The MqsA family antitoxin from Alphaproteobacteria, part of a type II toxin-antitoxin system, poses a problem of mixed chemistry. At this site, strands and a neighbouring helix present nonpolar side chains among charges of both signs and exposed backbone groups. A binder, here a nanobody (VHH), has to fit that surface while compensating any polar group it takes away from water.

Target sequence: METRIHPETGAMLKRDIRPQVIQYGIYRMVVDTPGWYPDEGNDGIHEMNDLDQNEATFVNLRSAYIAHLKDFRDRLNLTQEAASDLIGGGPRAFQKYESGRGQPTSAAIKLIEVLYERPDVLRILAKVNAGCEPIAA

Starting nanobody: QVQLVESGGGLVQAGGSLRLSCAASGYTSSIDSMGWYRQAPGKERELVAGIFIGGGATYYADSVKGRFTISRDNAKNTVYLQMNSLKPEDTAVYYCAALELGDTIKRYWGQGTQVTVSS

Predicted complex (target, then binder):
């Protein structure tokens, strides 16, 4: 069995195939990823071709999530500016998300999904935002 | 705790079509996505297509885009892979998989169904 030494940890590595979770936004997929792996865990090293499917999957999940965000805005009839104001994350947040330069925070992702499934609750957020009333301490 | 049963494989000529089915049973309420992997002789198992239960979004490997369509019947907990314009390179055992989210992420497998595309 051919072996290698992990350049950072010093661990003995063997050639193996192990599942890797690829995630972007709300989307996850599992790719069986070849590599040089320690006996336990996924802290290994990879040859160039080992990660071909991982990269393709990541690119596809990112594209799917960007499309989902655009569909979210269309469903609620929002511009990127209006969505950024509604959801938070800064004045050009949705421009950033939809260009692939970042993702919303976990809380923002959850809020987007609630509104996606139940657009009628937008009335609740408008009431809260208009009043700017925090929950009493 | 999730059981997956595939069907619909077979022998088909190049250019032909097949429709694979995957029925899920058991504790399916925590399943995040379902999808299809394939493994050709002497090759590693690869992710082919997926569908997300929550939003219905789909994923396709570049090699099958435009030819394969994944779909889902919520009432039957069944996922389908419509495979059109089949090529000899599509010959493989096709496995249905389901991804369960929890404290750990679990992947459930079907038994596999053979797809053979003759030239």
């Amino acid at each position: 069995m051919e072996t290698r030494i992990h350049p950072e940890t010093g661990a003995m590595l063997k050639r193996d195939i192990r599942p890797q979770v690829i995630q972007y936004g709300i989307y996850r997929m599992v790719v069986d990823t070849p590599g040089w792996y320690p006996d336990e865990g996924n802290d290994g090293i990879h040859e160039m071709n080992d990660l071909d499917q991982n990269e393709a999957t990541f690119v596809n999940l990112r594209s799917a999530y960007i499309a989902h965000l655009k569909d979210f805005r269309d469903r609620l009839n929002l511009t990127q500016e209006a969505a950024s104001d509604l959801i938070g994350g800064g004045p050009r947040a949705f421009q950033k998300y939809e260009s692939g330069r970042g993702q919303p925070t976990s809380a923002a992702i959850k809020l987007i999904e609630v509104l996606y499934e139940r657009p009628d609750v937008l009335r609740i957020l408008a009431k809260v935002n208009a009043g700017c009333e925090p929950i009493a301490a | 705790q999730v059981q997956l049963v595939e069907s619909g494989g077979g022998l088909v000529q190049a250019g032909g079509s097949l429709r694979l089915s995957c029925a899920a049973s058991g504790y399916t309420s925590s399943i995040d996505s379902m999808g299809w992997y394939r493994q050709a002789p002497g090759k590693e198992r690869e992710l082919v297509a997926g569908i997300f239960i929550g939003g219905g979004a789909t994923y396709y490997a570049d090699s099958v885009k435009g030819r394969f369509t994944i779909s889902r019947d919520n009432a039957k907990n069944t996922v389908y892979l419509q495979m059109n314009s089949l090529k000899p390179e599509d010959t493989a055992v096709y496995y249905c998989a389901a991804l369960e989210l929890g404290d750990t992420i679990k992947r459930y497998w079907g038994q596999g169904t053979q797809v053979t595309v003759s030239s």

All structures here are computed, so every effect on binding is a prediction rather than a measurement. Residues are numbered sequentially along each chain, not by an antibody scheme. Each variant makes one swap in the reference, meaning the best nanobody so far.

## Variant 1: p.Phe52Ile

With p.Phe52Ile in CDR2, predicted binding is greatly reduced relative to the starting design. Binder Phe52 lies against target Tyr27, Arg28 and Met29 on a strand and Leu61 on the helix. The variant cannot be placed reliably on the target, so its contacts are unknown. Isoleucine is also hydrophobic, which suggests that the breadth of the flat ring matters as well as its nonpolar character.

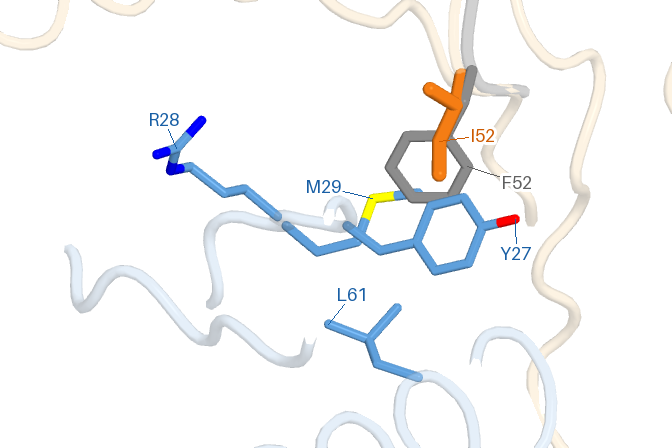
The p.Phe52Ile swap laid onto the reference pose, with the old side chain gray, the new one orange, and target Tyr27, Arg28, Met29 and Leu61 blue. The close-ups each come from a single predicted structure, whose polar contacts are dashed; only those that persist from model to model count as bonds in the text.

## Variant 2: p.Phe52Tyr

The modelled interaction gets weaker with p.Phe52Tyr. Tyrosine retains the ring that meets target Tyr27, Arg28, Met29 and Leu61, yet no dependable binding geometry emerges. Its added hydroxyl may crowd the patch or become buried without a hydrogen-bond partner. Phe52 stays in the binder.

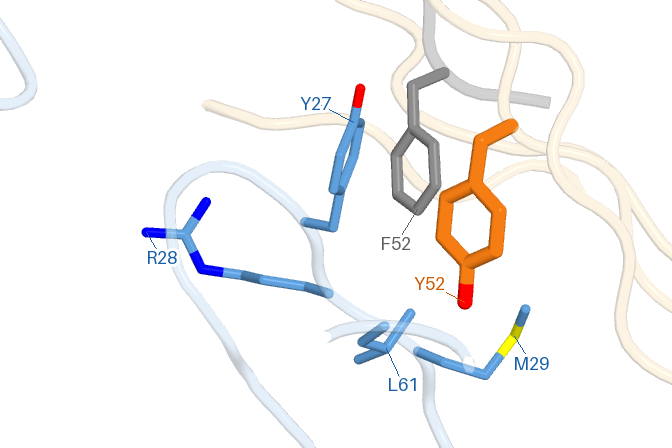
The p.Phe52Tyr swap beside target Tyr27, Arg28, Met29 and Leu61.

## Variant 3: p.Arg107Val

In CDR3, p.Arg107Val sharply reduces predicted binding. Binder Arg107 rests against target Val30 and forms a salt bridge with target Asp32. The variant's placement is uncertain, but a short, neutral valine cannot make that ion pair, a likely reason for the loss. The starting design remains the reference.

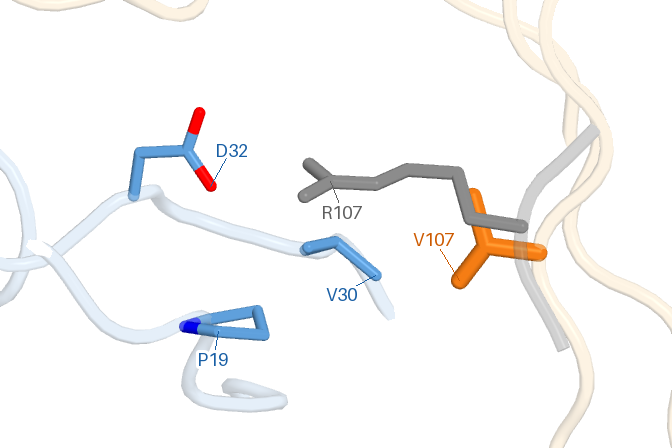
The p.Arg107Val swap with target Pro19, Val30 and Asp32.

## Variant 4: p.Leu101Val

Predicted binding is improved by p.Leu101Val, also in CDR3. Both the old leucine and the new valine sit against target Arg28, while elsewhere binder Tyr37 loses its packing against target Val30. These contacts do not explain the gain. One possibility is that the shorter, beta-branched side chain meets the arginine with less freedom of motion to give up. Val101 is carried forward in the new reference.

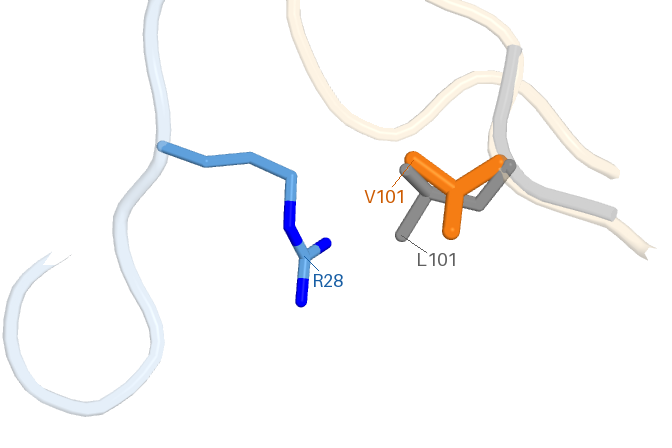
The p.Leu101Val swap next to target Arg28.

## Variant 5: p.Ser33Arg

The CDR1 swap p.Ser33Arg makes the modelled interaction much weaker and is dropped. Binder Ser33 only grazes target Arg28 and Met29, and the arginine version yields no trustworthy complex. A long cation may lack room here, or be repelled by target Arg28. A light contact need not mean that there is space to fill.

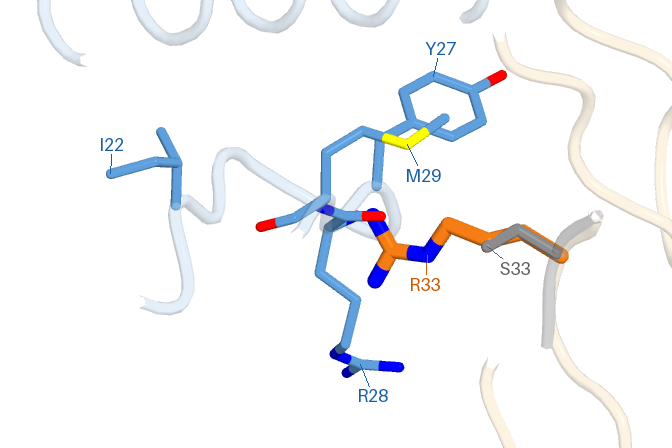
The p.Ser33Arg swap laid onto the reference pose, with target Ile22, Tyr27, Arg28 and Met29.

## Variant 6: p.Phe52Glu

After p.Phe52Glu, predicted binding falls far below that of the reference. Glutamate could in principle pair with target Arg28, but no reliable arrangement supports this. The binder's phenylalanine also covers target Tyr27, Met29 and Leu61, and burying a carboxylate among these largely nonpolar neighbours is probably costly.

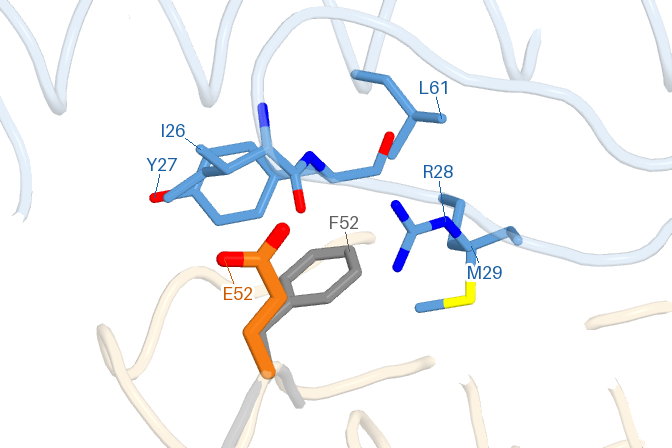
The p.Phe52Glu swap overlaid on the reference pose, with target Ile26, Tyr27, Arg28, Met29 and Leu61.

## Variant 7: p.Arg107Phe

With p.Arg107Phe, the modelled interaction gets far weaker. A phenyl ring could plausibly replace the arginine's packing against target Val30, but it cannot replace the salt bridge to target Asp32. The new contacts remain unresolved. Since both a small and a large hydrophobe fare badly, the charge of binder Arg107 appears important, and it is retained.

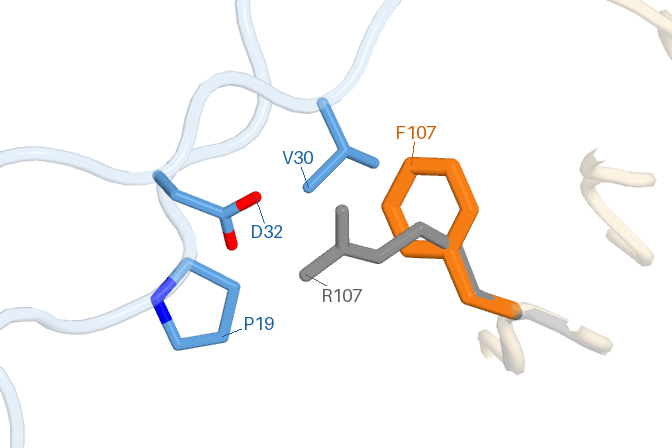
The p.Arg107Phe swap laid onto the reference pose, near target Pro19, Val30 and Asp32.

## Variant 8: p.Lys at position 52

The swap p.Phe52Lys brings a large reduction in predicted binding and leaves the docking geometry in doubt. Lysine's flexible chain seems a poor substitute for a ring spanning target Tyr27, Arg28, Met29 and Leu61, and its positive tip may repel the arginine. Neither charge sign is favored at this binder position, so the reference stands.

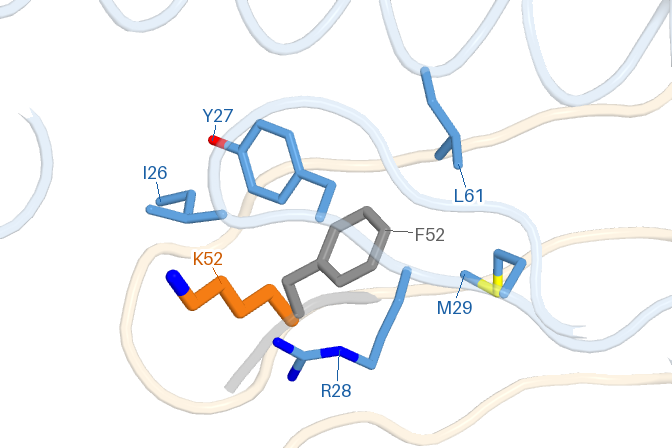
The p.Phe52Lys swap overlaid on the reference pose, with target Ile26, Tyr27, Arg28, Met29 and Leu61.

## Variant 9: p.Tyr59Asn

In CDR2, p.Tyr59Asn leaves predicted binding greatly reduced. The reference's Tyr59 hydrogen-bonds to target Thr57 and leans on both Thr57 and Asn60 of the helix. With asparagine, the model finds no convincing placement. A small polar amide may offer too little nonpolar surface to repay the cost of removing its water.

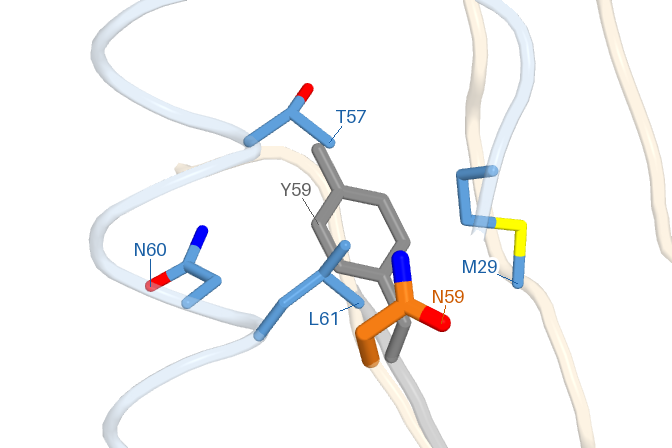
The p.Tyr59Asn swap laid onto the reference pose, with target Met29, Thr57, Asn60 and Leu61.

## Variant 10: p.Asp32Asn

Applying p.Asp32Asn to the binder's CDR1 weakens the modelled interaction. Binder Asp32, distinct from the target residue of the same name, forms a salt bridge with target Arg28. Asparagine instead lies against Arg28 and hydrogen-bonds to the backbone of target Ile26 and Arg28. Meanwhile, binder Tyr59 loses its hydrogen bond to target Thr57. The new contacts apparently do not offset these losses, and the aspartate stays.

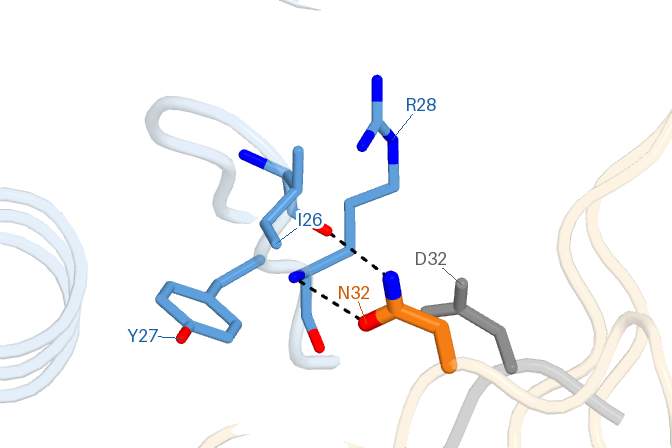
The binder's p.Asp32Asn swap with target Ile26, Tyr27 and Arg28.

## Variant 11: p.Phe52Gly

Predicted binding drops steeply with p.Phe52Gly, and no bound orientation can be trusted. Glycine leaves no side chain to cover target Tyr27, Arg28, Met29 and Leu61. Lost packing is the simplest interpretation, although a more flexible CDR2 could contribute.

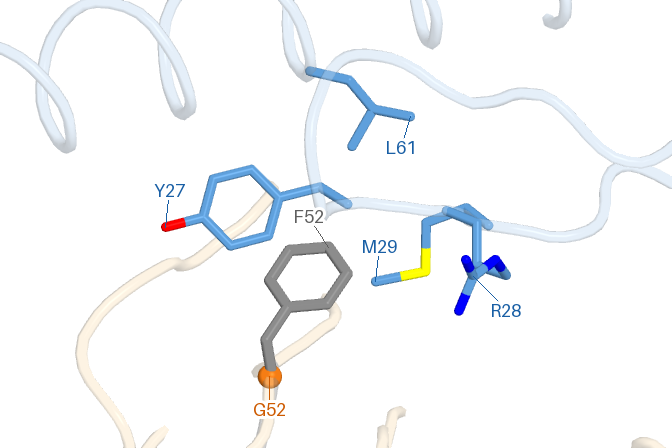
The p.Phe52Gly swap overlaid on the reference pose, with target Tyr27, Arg28, Met29 and Leu61.

## Variant 12: p.Tyr59Val

The modelled interaction gets stronger with p.Tyr59Val. Valine gives up the tyrosine's hydrogen bond and packing with target Thr57, keeps contact with target Asn60, and picks up target Met29. Set beside the asparagine result, this suggests that compact nonpolar packing is worth more here than hydrogen-bonding ability, and that smaller size alone is not enough. The reference now carries both Val59 and Val101.

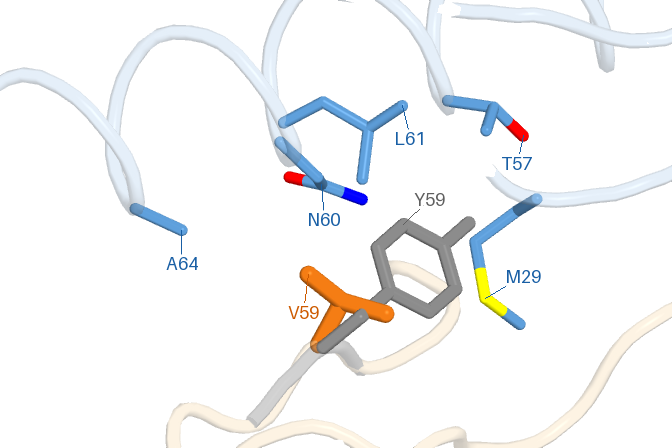
The p.Tyr59Val swap among target Met29, Thr57, Asn60, Leu61 and Ala64.

## Variant 13: p.Phe52Met

Against this reference, p.Phe52Met greatly reduces predicted binding. Methionine still touches target Tyr27 and Met29 but loses the ring's contacts with Arg28 and Leu61. Binder Asp32 gains packing against target Arg28, and binder Tyr37 against target Val30, without rescuing the variant. A narrow hydrophobic chain seems unable to bridge strand and helix as phenylalanine does.

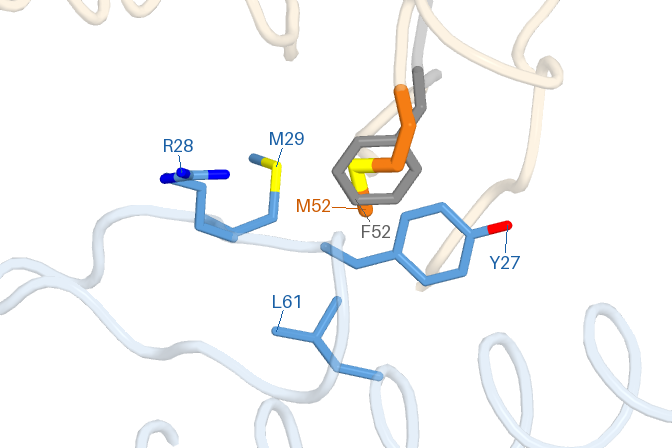
The p.Phe52Met swap beside target Tyr27, Arg28, Met29 and Leu61.

## Variant 14: p.Ser33Lys

The swap p.Ser33Lys gives a much weaker modelled interaction. The binder's serine just brushes target Arg28 and Met29, whereas the lysine variant has no well-defined fit to inspect. This echoes the arginine swap, but both replacements are long and positive, so crowding cannot be separated from charge repulsion.

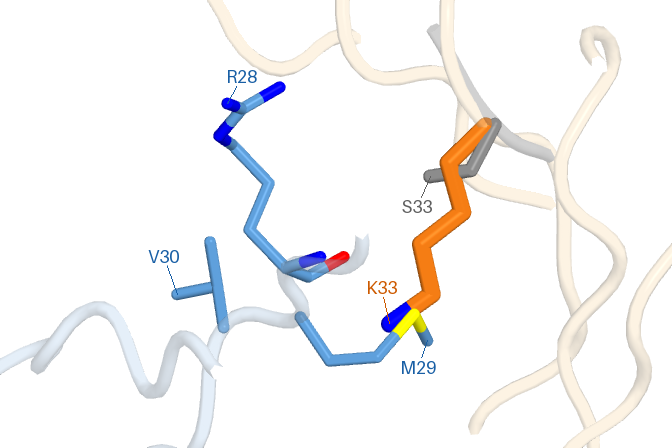
The p.Ser33Lys swap laid onto the reference pose, with target Arg28, Met29 and Val30.

## Variant 15: p.Asp32Asn

Repeated in the binder that now has Val59, p.Asp32Asn reduces predicted binding by a large margin. The salt bridge to target Arg28 gives way to packing alone, without the backbone hydrogen bonds seen earlier, and binder Val59 loses contact with target Met29. A loss in both backgrounds supports a role for the negative charge.

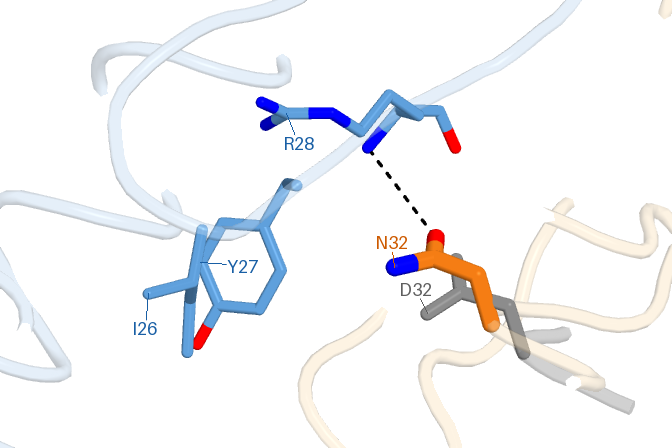
The binder's p.Asp32Asn swap near target Ile26, Tyr27 and Arg28.

## The resulting design

The best design is variant 12, which combines p.Leu101Val and p.Tyr59Val. Its predicted binding is greatly improved over the start, although confidence in the modelled interface is only moderate.

Final nanobody: QVQLVESGGGLVQAGGSLRLSCAASGYTSSIDSMGWYRQAPGKERELVAGIFIGGGATVYADSVKGRFTISRDNAKNTVYLQMNSLKPEDTAVYYCAALEVGDTIKRYWGQGTQVTVSS

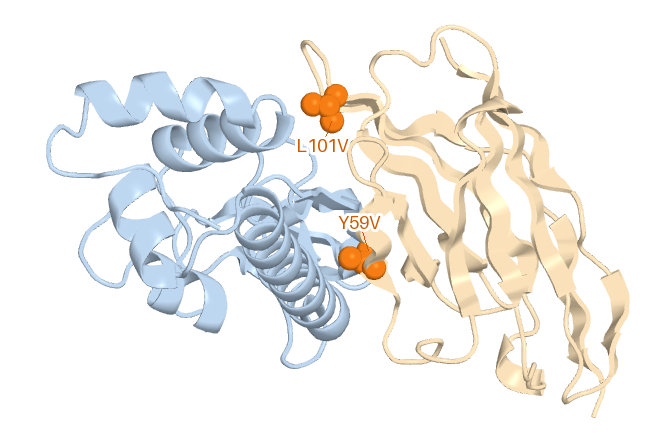
The whole final complex, with the target pale blue, the binder pale orange, and the side chains changed from the start as orange spheres.

## What this target wants

The predictions favor a nonpolar centre. Binder Phe52 spans target Tyr27, Arg28, Met29 and Leu61 and outperforms every replacement tried, with tyrosine the least damaging. Compact valines are favored at binder position 59, against target Met29 and Asn60, and at position 101, against target Arg28.

Around this centre, the models favor complementary charges: binder Asp32 for target Arg28, and binder Arg107 for target Asp32. The framework adds contacts that no swap tests. Binder Arg45 also pairs with target Asp32, binder Tyr37 hydrogen-bonds to the backbone of target Val30, and binder Lys65 and the backbone of binder Tyr60 hydrogen-bond to target Asn60.

On the binder, the predictions argue against replacing the phenyl ring at 52, removing the charge at 32 or 107, putting a small polar amide at 59, or exchanging Ser33 for a long cation.